Side chains at the interface of a minibinder and shikimate kinase

The starting design was an 84-residue helical minibinder resting against shikimate kinase from Bacillaceae, mainly through its first and fourth helices. All structures and effects on binding described here were computed, not measured.

Target sequence: MKPIFITGFMGTGKTTVGKVLAEKLGCPVLDTDQMIEHAAGKQIKDIFKEDGEEVFRSLETQMIERAPSENAVITTGGGLPVRKVNREKMKESGIVIFLQTDLDVIFERVQQDENRPLASKASKEELSSLYESRVNAYEDCTIKIKTEGKTIEQLADELIERIKELETRHTS

Starting binder: SKKKRIMVQILFRFLDYLEEGKDKDVRKLAKKFRKYLKKHAKGMTIKQLKKAARKFLKKVQKFLDVINEDLSDIIDYFFYGDDQ

Backbone model:
């Protein structure tokens, strides 16, 4: 089974979906931001502060290259898919899942997130503009799934079915 | 334009965050950039505004105790997340 990358805007539940999906598939779940911090030996804030933004972006690309070649679910930071080189590498090596959540739902979730002092205070118009700047990158994926009206278990089960369909089609 | 107005609003929110911080040099840089935007942003194209924002962001990023994804989101918006 190819590695599975999970992408999406803030507030979409990527981490939770990734954990449940990995559990159902019987494989590990990895997170690119945690992989970056482990590789650098320091927090992302200190990478930006001490090494700069370009080093952080290089590390994002390296984590895609260092991802397991099979049997893993990898959750990505919300900005990782923005760069085309990253999307190309993810699609080359694995299955890229875009979790799409309605912006109104994202807005309400983000307003309650104490870990986002900038985004939690943003207007819906400002959040929409940030989303619109990223949406074309997210849509450059293998599987797009809408999250509304579905439990995490239902999302994971639907993803497994769609992954199995793709893998049976690739016997060439 | 509407898109430019929103971009300036996002920058002002970030500047508010910086001006609430403890670092005097960061607060001074943020106040200077706010004055610059108030004077010049209306006459700027979107490309010019992005260039000015990128220059400012590079200058301040080394001084920040950054909250992970929020700063990354701002940087991505001005560096990579172009309207196509």

Binder helix 1 paired R5 and R13 with the target's acidic E125 and E126, and laid F14 and Y17 against target L118. Helix 4 offered acidic side chains to target R57, R116 and R134.

The first design carried D76→G in helix 4, removing an aspartate that formed salt bridges with target R57 and R134. Computed binding hardly moved, and D76 stayed. Glycine scarcely reached either arginine, but a new bridge from binder E20 to target K121 may have compensated.

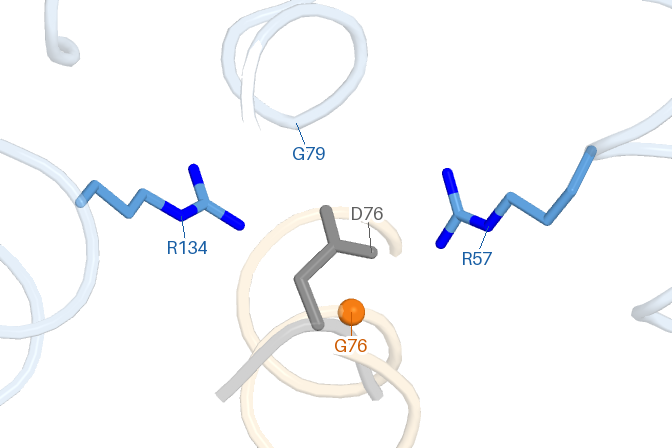
D76→G, with the old side chain gray, the new residue orange, and target R57, G79 and R134 blue. Throughout, dashed lines are the polar contacts of just the one model drawn; the text goes by what most predictions agree on, which may be fewer bonds.

F79→K replaced a helix 4 phenylalanine that only grazed target E53. Computed binding went up sharply, making this the working design. The lysine bridged to target E53 and E54, although binder I75 and Y80 lost some contacts. A positive charge probably suited this acidic pair better than an aromatic ring.

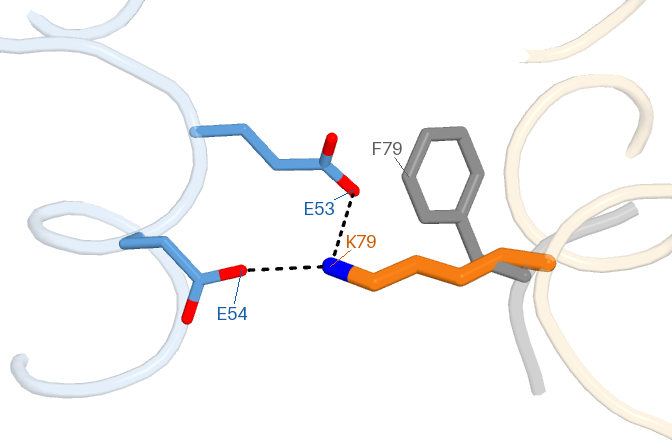
F79→K beside target E53 and E54.

Two helix 4 substitutions, E69→S and K79→R, came together. E69 had paired with target R116 and hydrogen-bonded to the backbone of target G78, while K79 held the acidic pair. Computed binding went down, and both were dropped. Serine barely reached target R116, and arginine kept only the bridge to target E53 while approaching the positive target R57. Either change could have been responsible.

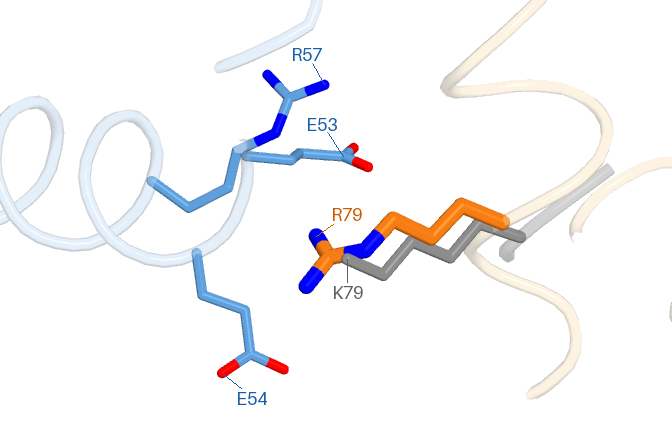
K79→R near target E53, E54 and R57.

I74→M altered a helix 4 isoleucine resting on target L118. The design was set aside because computed binding fell. Methionine made little contact with that leucine, and packing around target F48 rearranged. The branched isoleucine may simply have fitted better.

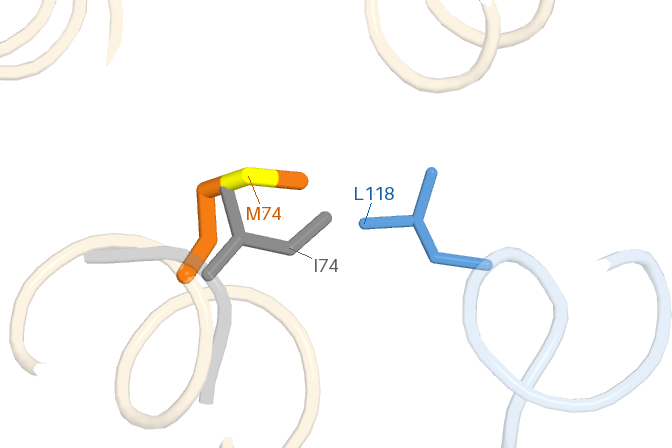
I74→M beside target L118.

Y80→D exchanged the helix 4 tyrosine lying against target V82 and R83. Computed binding dropped steeply, so Y80 remained. The variant could not be placed reliably on the target, leaving its contacts unknown. A small, charged side chain plausibly could not replace the ring's broad packing surface.

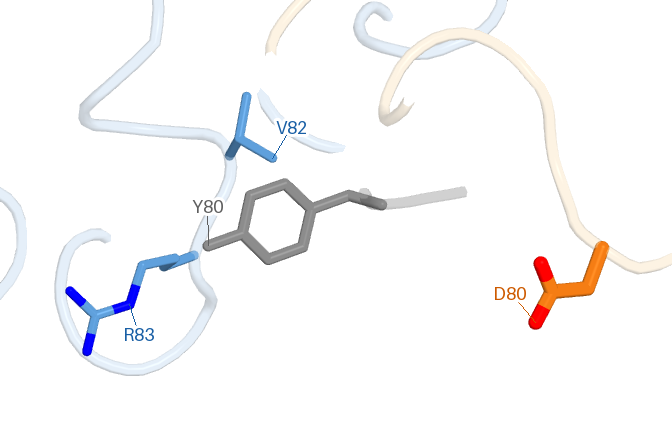
Y80→D, laid onto the earlier design's pose, with target V82 and R83.

In helix 3, K62→Q changed a lysine in marginal contact with target K49. Computed binding went down, and the lysine was kept. Glutamine's contact was just as marginal, so the interface offered no explanation.

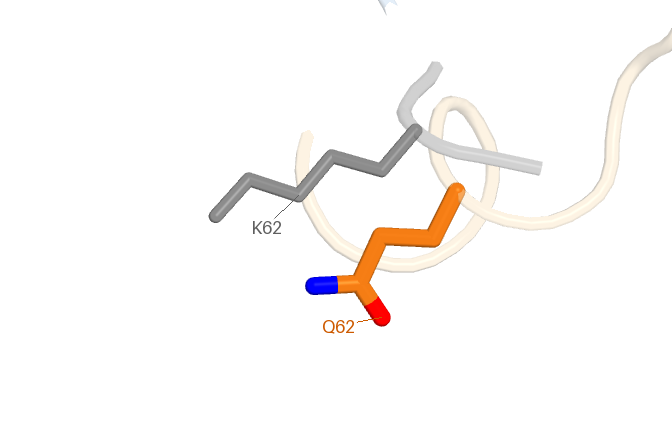
K62→Q, with no target residue close enough to draw.

L64→G removed a side chain that brushed target K49 from the loop before helix 4. Computed binding rose, and glycine joined the working design. It lightly touched target K45 and K49, while binder I10 gained packing against target L130. A more flexible loop may have let the helices settle differently.

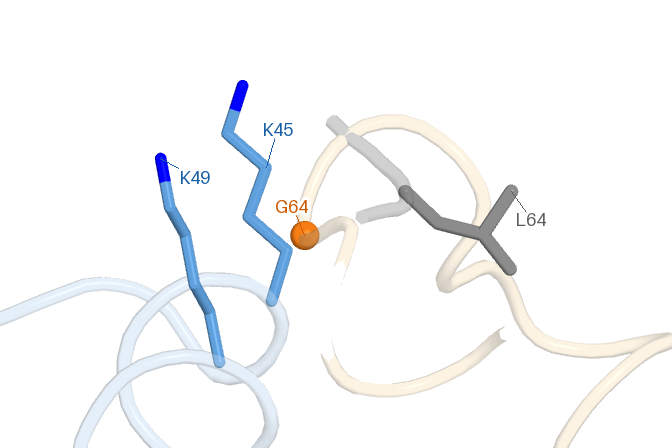
L64→G near target K45 and K49.

The next design combined K2→N in helix 1 with D70→I in helix 4. K2 had paired with target E125, while D70 bridged to target R116 and hydrogen-bonded to the backbone of target L118 and A119. A large fall in computed binding excluded the pair. No dependable pose emerged. Both substitutions removed a charged partner for the target, and their effects could not be separated.

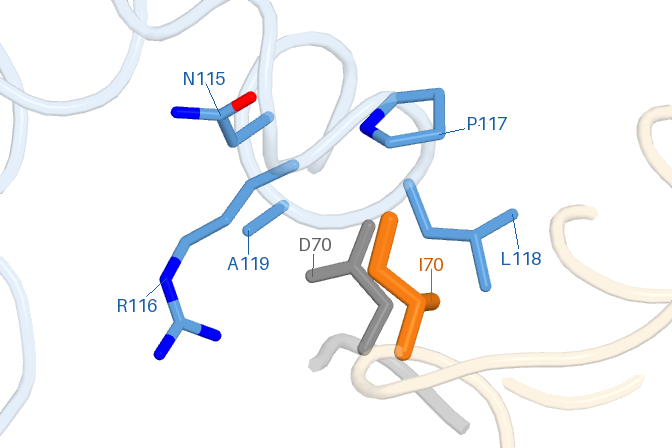
D70→I, laid onto the earlier design's pose, with target N115 through A119.

R13→E reversed a charge in helix 1, where arginine had bridged to target E126, leaned on target K121 and A122, and hydrogen-bonded to that lysine's backbone. Computed binding went far down, and R13 stayed. Glutamate lost these contacts and faced target E126, probably repelling it. Nearby binder Q9 and I10 also lost packing.

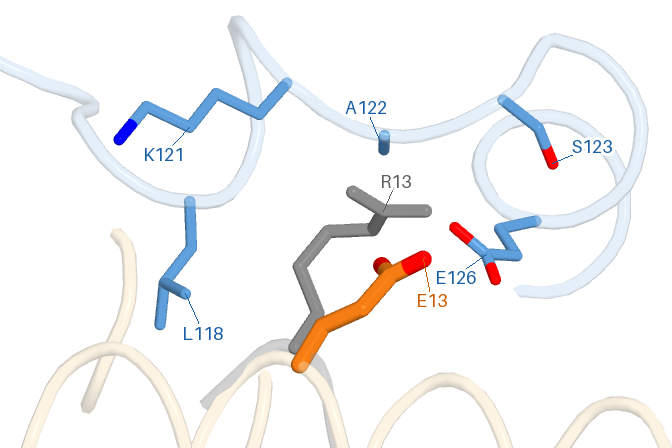
R13→E among target K121, A122 and E126.

D70→F removed the helix 4 aspartate that held target R116 and the nearby backbone. Computed binding fell heavily, leaving the working design unchanged. The ring lay against target M10, L118, A119 and L130, but binder E69 lost packing on target R116 and binder D73 lost its bridge to it. In this sequence, the added packing apparently did not repay the lost polar contacts.

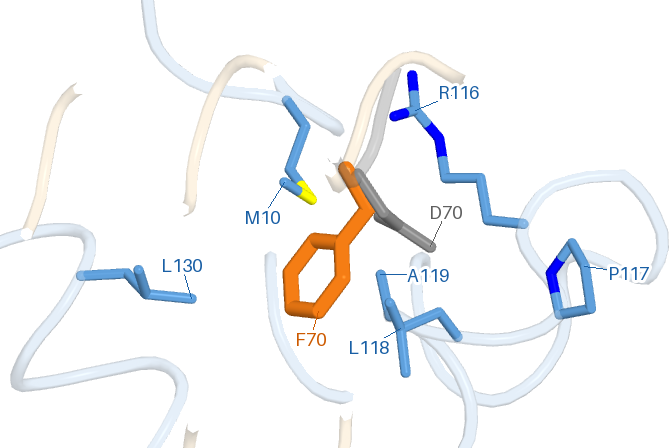
D70→F among target M10, R116, L118, A119 and L130.

Another design joined R13→E with I75→Y. R13 had paired with target E126, while I75 in helix 4 only skimmed target F48, E53 and R57. Computed binding went down sharply, and neither was kept. Tyrosine rested against target E53, and glutamate again faced target E126. Since R13→E alone had caused a large drop, little could be concluded about the tyrosine.

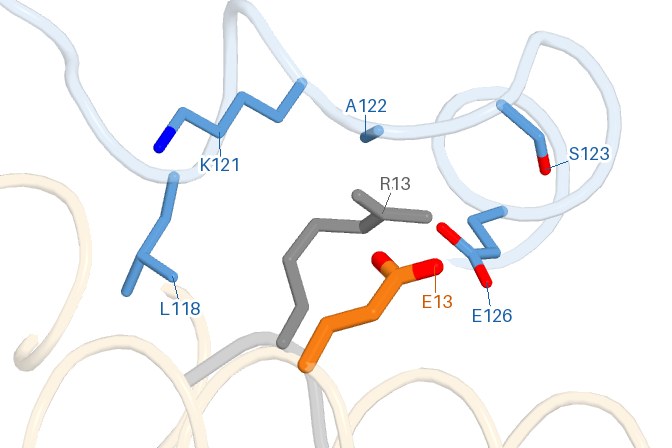
R13→E in the double substitution, near target K121, A122 and E126.

Q61→R replaced a helix 3 glutamine lying against target F48. Computed binding declined, so Q61 remained. Arginine bridged to target E53 instead, and binder I10 lost its packing on target L130. The new bridge was perhaps worth less than the packing given up.

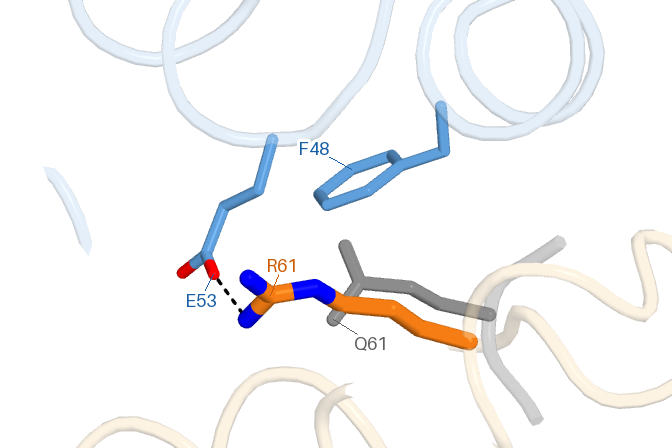
Q61→R near target F48 and E53.

S72→R lengthened a helix 4 side chain that scarcely reached target R57 and R134. Computed binding went up, and the substitution was carried forward. Arginine paired with target D33 and lay along target I44, F48 and F56, probably suiting a site with both acidic and nonpolar surfaces. Elsewhere, binder D65 gained a bridge to target K45, though binder E69 came near the like-charged target D33.

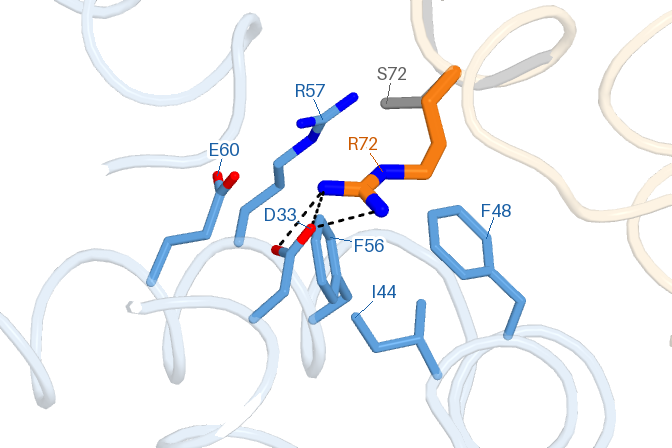
S72→R among target D33, I44, F48 and F56.

F14→L in helix 1 was paired with D73→I in helix 4. F14 had rested on target L118, and D73 had bridged to target R116 and R134. With computed binding higher, both entered the working design. Leucine preserved the contact with target L118, while isoleucine nestled against target M10, L130 and R134. Binder Q61 also gained a hydrogen bond to target E53. Nonpolar packing may have outweighed the lost bridges, but neither substitution was tested alone.

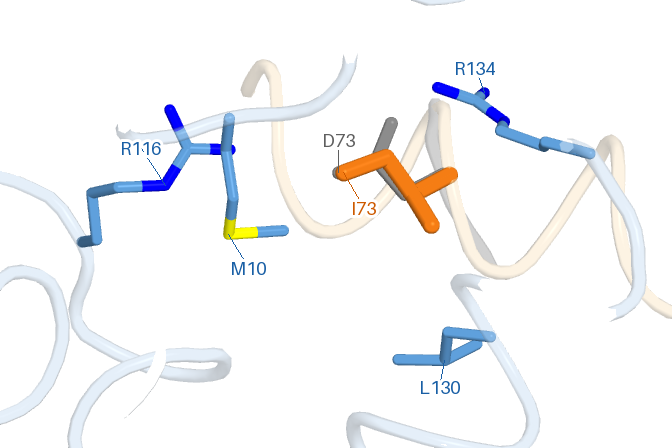
D73→I among target M10, R116, L130 and R134.

I6→V shortened a helix 1 side chain touching target E125. Computed binding held about level, and I6 was retained. Valine made the same contact, suggesting that the extra carbon mattered little.

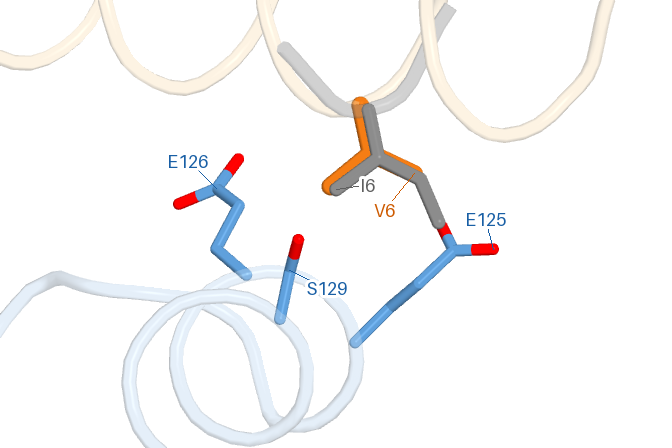
I6→V near target E125, E126 and S129.

D70→Y replaced the helix 4 aspartate still bonded to target R116 and the backbone of target L118 and A119. Computed binding was essentially unchanged, and D70 stayed. Tyrosine traded those bonds for packing against target M10, L118, A119 and L130, as phenylalanine had, while binder E69 and I73 gained contacts with target M10 and F9, respectively. The neighboring I73 may have made a ring easier to accommodate, although the hydroxyl or the other intervening substitutions could also explain the difference.

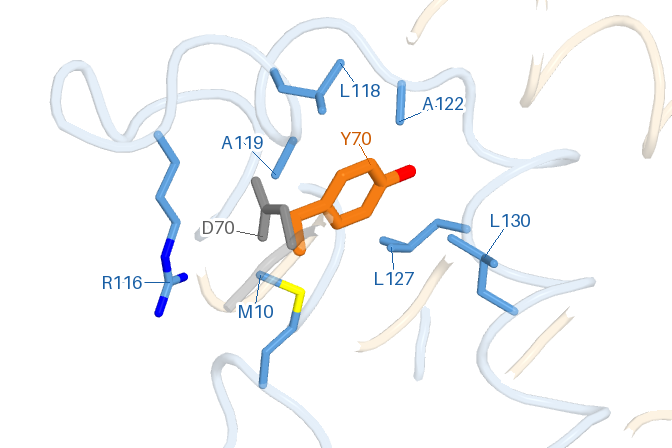
D70→Y among target M10, R116, L118, A119 and L130.

The best design overall carried F14→L, L64→G, S72→R, D73→I and F79→K. Its computed binding was far above that of the start, and its interface was predicted with confidence.

Final binder: SKKKRIMVQILFRLLDYLEEGKDKDVRKLAKKFRKYLKKHAKGMTIKQLKKAARKFLKKVQKFGDVINEDLRIIIDYFKYGDDQ

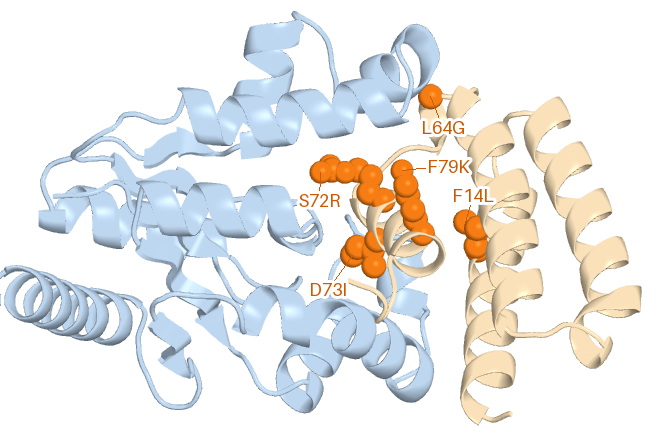
The final complex, with the target pale blue, the binder pale orange, and side chains that differ from the start as orange spheres.

Against this target, the predictions favored positive binder side chains facing acidic patches: R13 at target E126, R72 at target D33, and K79 at target E53 and E54. They also favored aromatic Y80 against target V82 and R83, branched I74 against target L118, and glycine at loop position 64. Nonpolar L14 and I73 were favored as a pair. Binder position 70 suited an aspartate holding target R116 and the adjacent backbone, although tyrosine matched it in the final sequence, and positions 6 and 76 tolerated smaller residues. The predictions argued against an acid at binder position 13 or 80, methionine at 74, arginine at 61, glutamine at 62, and phenylalanine at 70 in the setting where it was tried.